Shaping a minibinder against DsrE

A lysine juts from a helix of the sulfur reduction protein DsrE, offering a partner a charged tip, a greasy stem and a backbone oxygen. It belongs to the site covered by our 81-residue helical minibinder. All structures and binding outcomes here are computed, not measured.

Target: MNVAYVFSTPNASYILEKMIVPQLEEGRHGATVVGMFFFVDNTYLLVKGNPTGERLAAVARKTGMLLMGCDQCCYQRAIADRLIEGIPIGCFPDLYKALSGAKLDQVITL

Starting binder: SREENLILARRINNAALLIDIKGKEYEKDVKELRELIDIAADKAEDEKDKKIVDQIRKAAENGDYDEAYRLANELIKRLQQ

The predicted pose of the binder on its target:
Amino acid sequence: MNVAYVFSTPNASYILEKMIVPQLEEGRHGATVVGMFFFVDNTYLLVKGNPTGERLAAVARKTGMLLMGCDQCCYQRAIADRLIEGIPIGCFPDLYKALSGAKLDQVITL
Amino acid sequence: SREENLILARRINNAALLIDIKGKEYEKDVKELRELIDIAADKAEDEKDKKIVDQIRKAAENGDYDEAYRLANELIKRLQQ
Repeated sequence: MNVAYVFSTPNASYILEKMIVPQLEEGRHGATVVGMFFFVDNTYLLVKGNPTGERLAAVARKTGMLLMGCDQCCYQRAIADRLIEGIPIGCFPDLYKALSGAKLDQVITL
Repeated sequence: SREENLILARRINNAALLIDIKGKEYEKDVKELRELIDIAADKAEDEKDKKIVDQIRKAAENGDYDEAYRLANELIKRLQQ
């Protein structure tokens, strides 16, 4: 089952740190995560040195999972130039482009 | 293996998307994409997949990262069958 995550609420950091990331690292998550998209304050997770974001980036390199941040959110927060290496930022057209190549079964918003 | 080749194809797709979205050719990004393409070319097992990887390489050499992205999507779809 191919899924993508969209993180837009303040709860995403806890769920990622305590549930999704450990499950992905241990191979017990149960779905193929093709991408994760970060909006609003969740873009701070993608800043260099963020412990959860660095773990996600390592998973992404091993699995080919895409990590993408909202460009307007990053600009407003002045973090666009401080993101973990290799993480693109974009808006809805870029998100739709990134999803167009995957056979998604579900999009899960948290 | 097929799983390893799928991961490579997704990484190529992500690397091409990154360059396309940035709108500029940074040396580090281009080098990363080229290295992934080289590995994929070496590991491709199917003649159709080998041709697609060669097409990806040519698109990237021409600076057409949108095309490289689309070709990587085609490769992903084939490897998921």

That lysine, target Lys97, initially forms salt bridges with binder Asp20 and Asp66. The binder's first helix lies across target Thr63, Gly64, Leu66 and Pro88, while its fourth reaches target Gly101. Each mutant edits the running best binder and is compared with it.

Q: Does predicted binding go down after K77E?

A: No, it goes up, and K77E is kept. Binder Lys77 only grazes target Ser100 and Gly101, whereas glutamate rests against target Lys103. A negative charge probably suits that positive neighbour better.

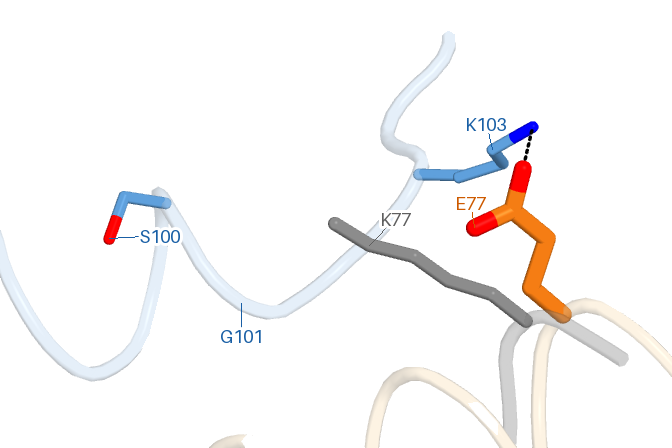
K77E beside target Ser100, Gly101 and Lys103, with the old side chain gray, the new one orange and target residues blue. Only one of the repeated predictions is pictured each time, with dashes for its possible hydrogen bonds; only those that persist from model to model count as bonds in the text.

Q: Do I7E, R10M and I21Q compromise recognition of the target?

A: Yes, predicted recognition suffers badly. Binder Ile7, Arg10 and Ile21 normally touch target Thr63, Gly64 and Asp94, respectively, but this mutant cannot be placed reliably. Making two greasy positions polar and removing a charge may unseat the first helix.

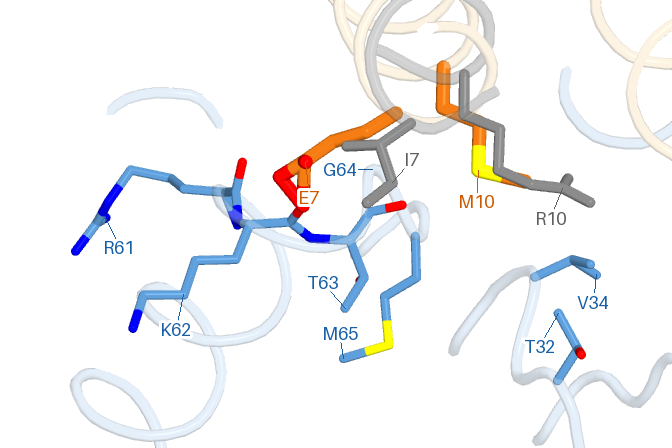
R10M and I7E near target Val34, Thr63 and Gly64.

Q: Is the effect of R10M, D20E and E77D on affinity positive, negative or null?

A: Strongly negative, the prediction says. The edits alter binder residues that meet target Gly64, Lys97 and Lys103, and no dependable binding arrangement emerges. Both acids keep their charge, so their changed reach or the missing arginine could be responsible.

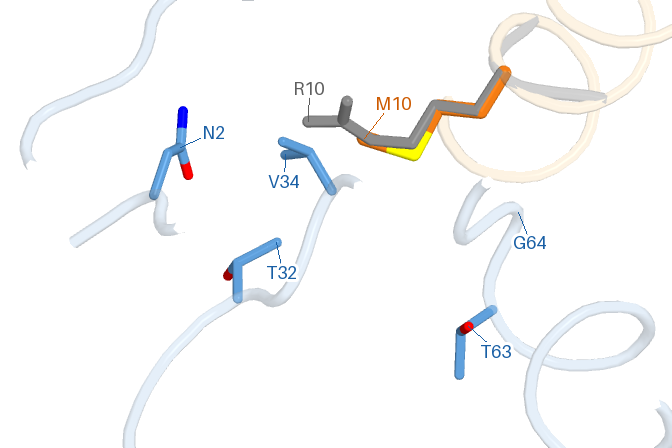
R10M, overlaid on the earlier design's pose, near target Val34, Thr63 and Gly64.

Q: Relative to the running best, is I7T a tighter or a looser binder?

A: Looser, as modelled. Both side chains touch target Thr63, but the smaller, more polar threonine probably buries less nonpolar surface.

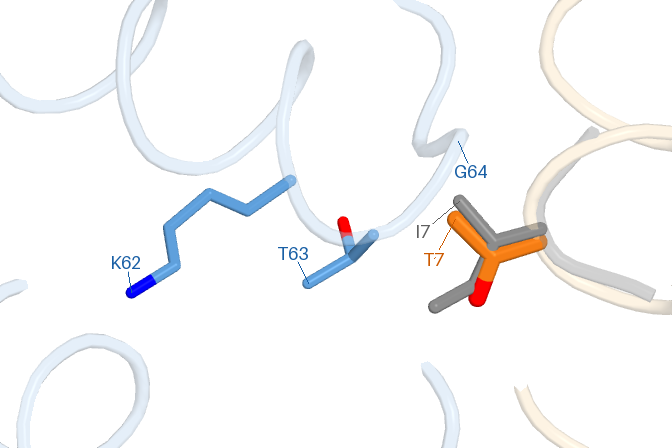
I7T beside target Lys62, Thr63 and Gly64.

Q: Does Y69V improve complementarity at the interface?

A: Yes, predicted binding improves greatly, and Y69V is carried forward. On the fourth helix, valine gives up tyrosine's hydrogen bond to the target Lys97 backbone but still touches that residue. Binder Asn13 and Asn73 gain hydrogen bonds to the backbone of target Ala98 and Lys97, and binder Ile21 reaches target Ile89, although binder Leu17 leaves the lysine. Removing the bulky ring seems to let the helices settle.

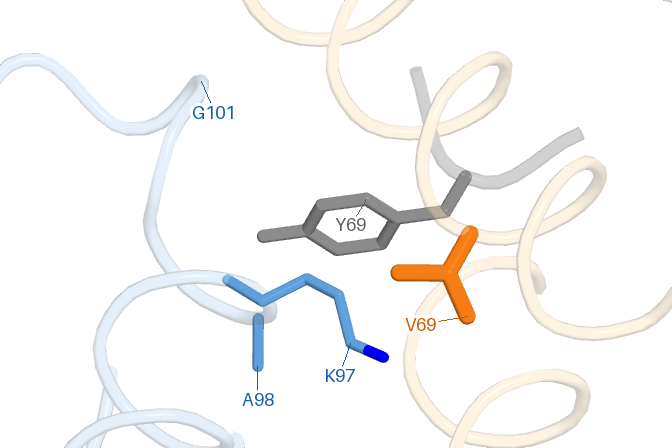
Y69V beside target Lys97, Ala98 and Gly101.

Q: Do R10W, N73F and Q81R tend to improve or spoil binding?

A: They spoil predicted binding severely. Aromatic rings replace binder Arg10, against target Gly64, and binder Asn73, which bonds to the backbone of target Lys97 and Gly101. Binder Gln81 only skims target Lys103, making the rings likelier culprits, but there is no trustworthy structure to check.

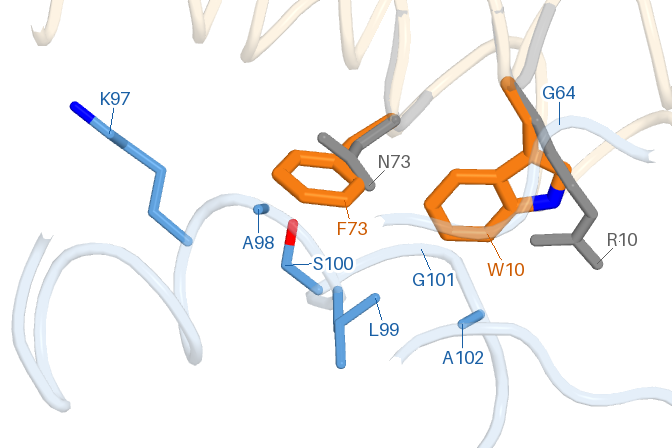
N73F and R10W, overlaid on the earlier design's pose, near target Gly64, Lys97 and Gly101.

Q: Does binding drop after I7F, R10Q and E77K?

A: Yes, it is predicted to drop sharply, and the binder's placement becomes uncertain. The mutant changes the residues facing target Thr63 and Gly64 and undoes the helpful K77E. Any of these could contribute.

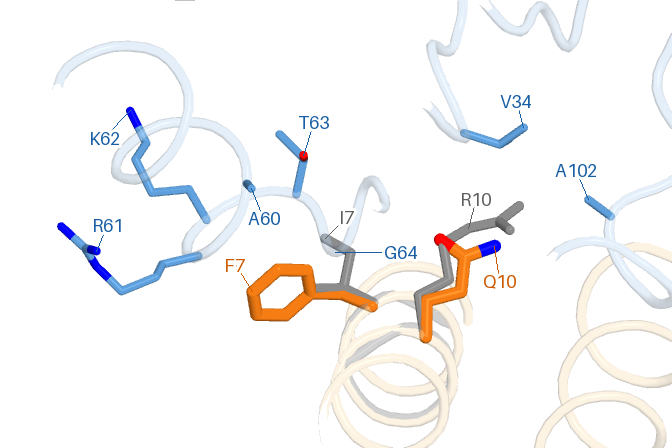
I7F and R10Q, overlaid on the earlier design's pose, near target Val34, Thr63 and Gly64.

Q: Does D42S compromise recognition?

A: No, modelled recognition is essentially unaffected, and the running best stands. Neither side chain at this second-helix position makes lasting contact with the target.

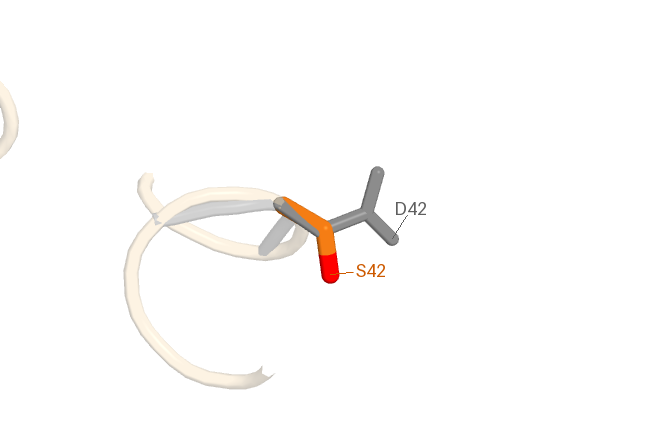
D42S, with no target residue close enough to draw.

Q: Is the combined effect of L18A, A68V and E77A positive, negative or null?

A: Strongly negative for predicted affinity. Binder Leu18 covers target Gly86 and Pro88, while alanine reaches only the glycine, and binder Leu17 trades target Leu66 for Pro88. Binder Ala77 touches target Gly101 but has no charge, and position 68 stays off the interface. Lost packing and lost charge may both matter.

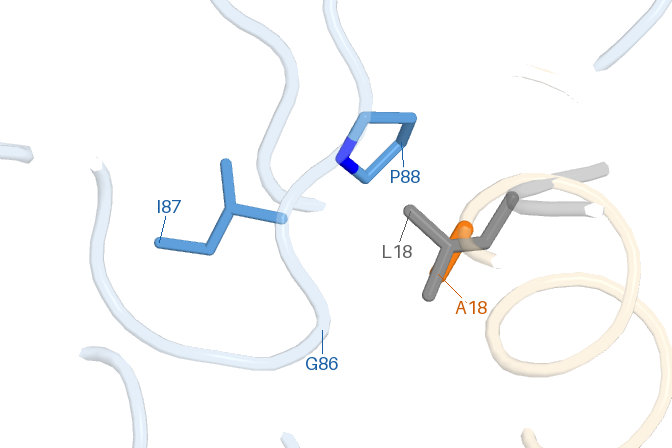
L18A beside target Gly86, Ile87 and Pro88.

Q: Is N73M tighter or looser than the running best?

A: Far looser in the prediction. Methionine touches target Ala98 and Gly101 but cannot reproduce asparagine's hydrogen bonds to the backbone of target Lys97 and Gly101. Binder Ile21 also loses target Ile89. The exposed target backbone apparently needs a polar partner.

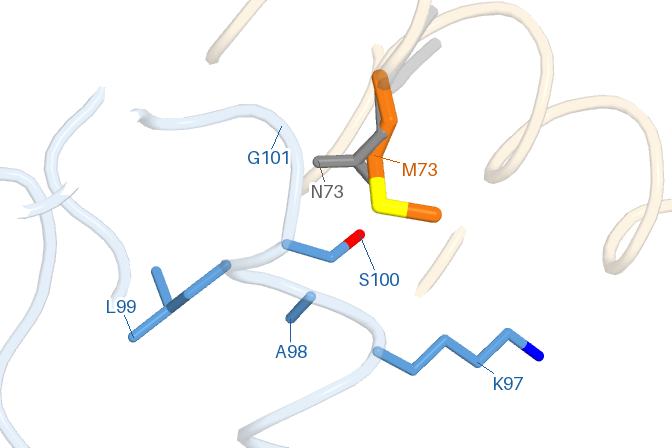
N73M beside target Lys97, Ala98 and Gly101.

Q: Do L18Y, I39E and K58Q improve complementarity?

A: No, computed binding is about unchanged, so the mutant is set aside. Binder Tyr18 keeps leucine's contacts, adds target Ile87 and hydrogen-bonds to the target Gly86 backbone. Perhaps offsetting this, binder Leu17 loses target Leu66, and binder Asp29 nears the similarly charged target Glu85. Binder positions 39 and 58 make no steady contact.

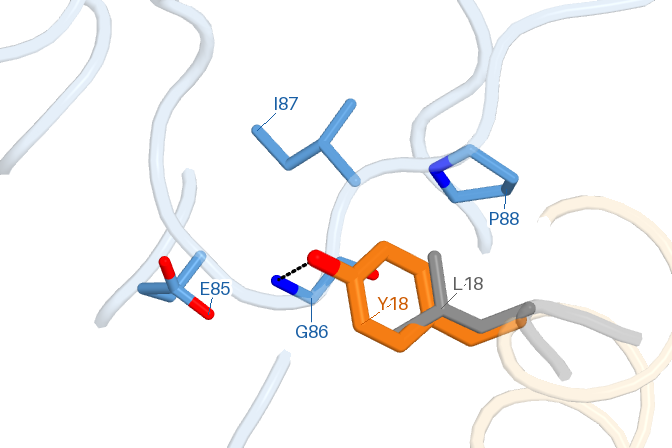
L18Y beside target Glu85, Gly86, Ile87 and Pro88.

Q: Do L18F, D66E and E77V improve or spoil binding?

A: They are predicted to spoil it. Binder Phe18 adds target Ile87 and binder Val77 meets target Gly101, but the longer acid at 66 loses the salt bridge to target Lys97. Binder Val69 and Asn73 also lose their links to that lysine, which may outweigh the added packing.

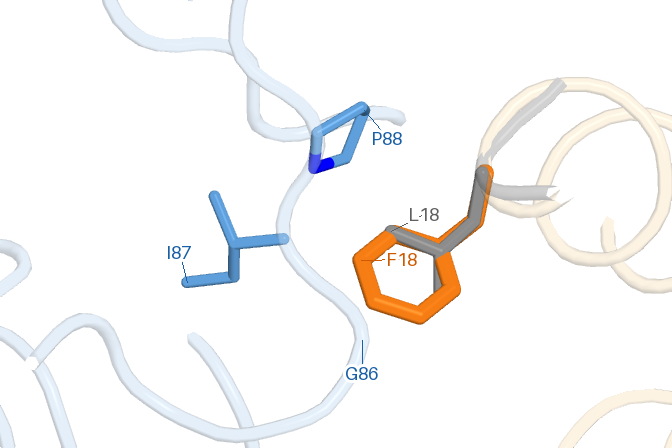
L18F beside target Gly86, Ile87 and Pro88.

Q: Does binding go down after L18H?

A: Yes, predicted binding falls. Histidine keeps leucine's partners and bonds to the target Ile87 backbone. However, binder Asp20 loses its salt bridge to target Lys97, and binder Leu17 and Ile21 leave target Leu66 and Ile89. The local gain seems to cost fit along the helix.

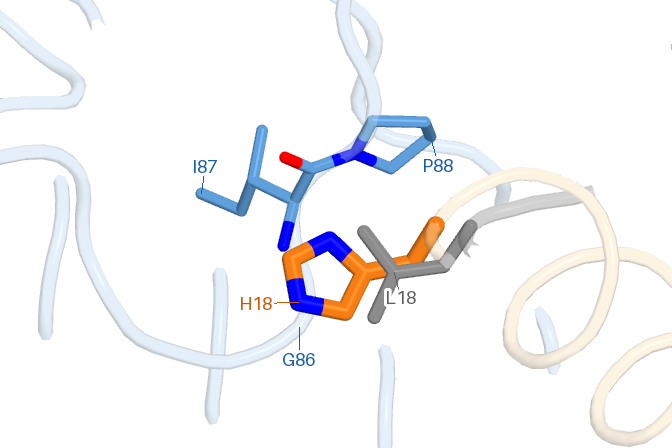
L18H beside target Gly86, Ile87 and Pro88.

Q: Does V69W compromise recognition of DsrE?

A: Yes, modelled recognition weakens. Tryptophan still touches target Lys97, but the contacts that binder Asn13, Ile21 and Asn73 gained with valine disappear. This supports the idea that a large ring here props the interface apart.

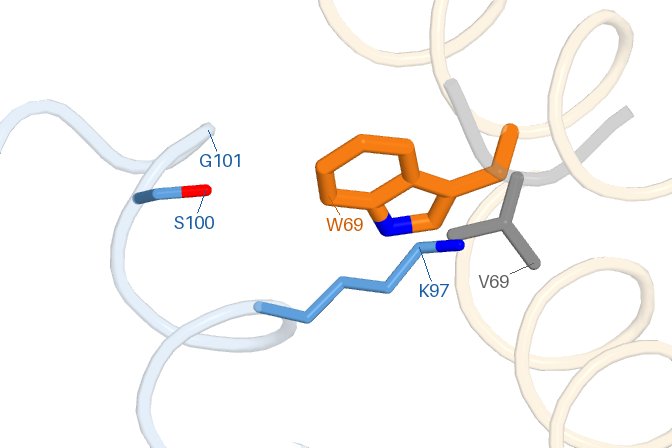
V69W beside target Lys97, Ser100 and Gly101.

Q: Is the effect of Q80L on affinity positive, negative or null?

A: Roughly null as computed, so it is not kept. Binder Gln80 hydrogen-bonds to target Asn2 and the Gly101 backbone. Leucine drops those bonds, stays against target Ala102 and adds Lys103, apparently an even trade.

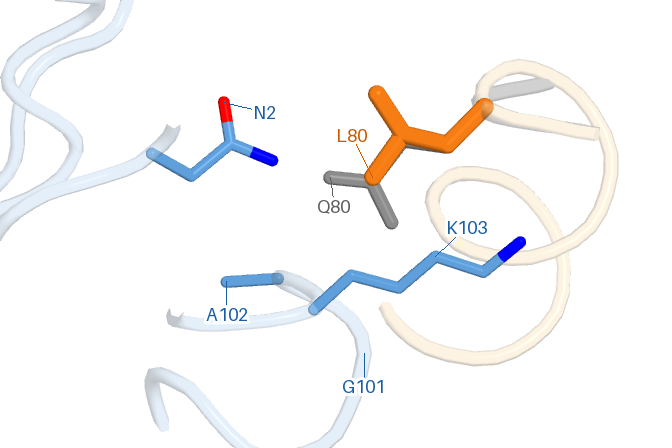
Q80L beside target Asn2, Gly101, Ala102 and Lys103.

Q: Is the mutant with I21L, I39E and Q80V tighter or looser?

A: Tighter by prediction, and all three edits are kept. Binder Leu21 retains target Asp94 but not Ile89, binder Val80 exchanges glutamine's contacts for target Lys103, and position 39 remains off the interface. Binder Asn73 gains a hydrogen bond to the target Ser100 backbone, and binder Glu77 bonds backbone to backbone with target Gly101. The fourth helix may sit better, though no single edit can take the credit.

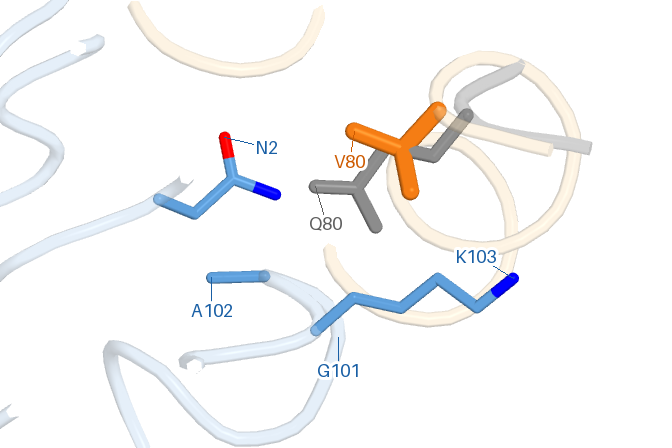
Q80V beside target Asn2, Gly101, Ala102 and Lys103.

The best design overall carries I21L, I39E, Y69V, K77E and Q80V. It is predicted to bind far better than the start, with a confidently modelled interface.

Final binder: SREENLILARRINNAALLIDLKGKEYEKDVKELRELIDEAADKAEDEKDKKIVDQIRKAAENGDYDEAVRLANELIERLVQ

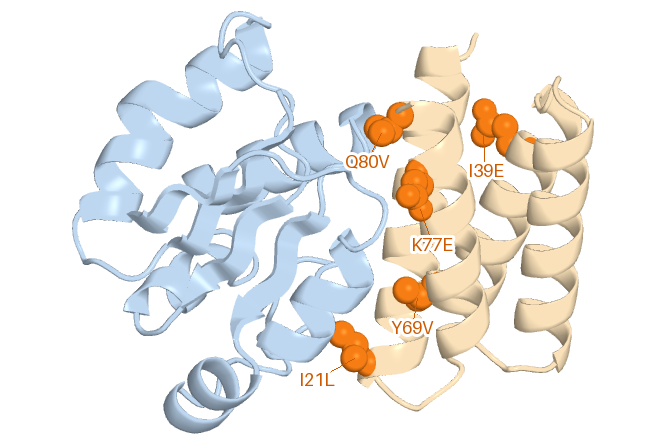
The final complex, with the target pale blue, the binder pale orange and side chains that differ from the start as orange spheres.

So what does DsrE want? Along the binder's first helix, the predictions favor nonpolar packing: Ile7 on target Thr63, Leu17 on target Leu66, Met68 and Ala98, Leu18 on target Gly86 and Pro88, and an aliphatic residue at 21. Binder Asn13 and Asn14 supply hydrogen bonds to the target backbone. Binder Arg10 looks worth keeping, since every mutant replacing it fares far worse, though always alongside other edits.

On the fourth helix, they favor compact valine at 69 near target Lys97, asparagine at 73 to bond with the target backbone, and glutamate over lysine at 77 near target Lys103. Position 80 tolerates a nonpolar side chain. Avoid large rings at 69, methionine at 73, threonine at 7 and histidine at 18, and weigh each new contact against those it displaces.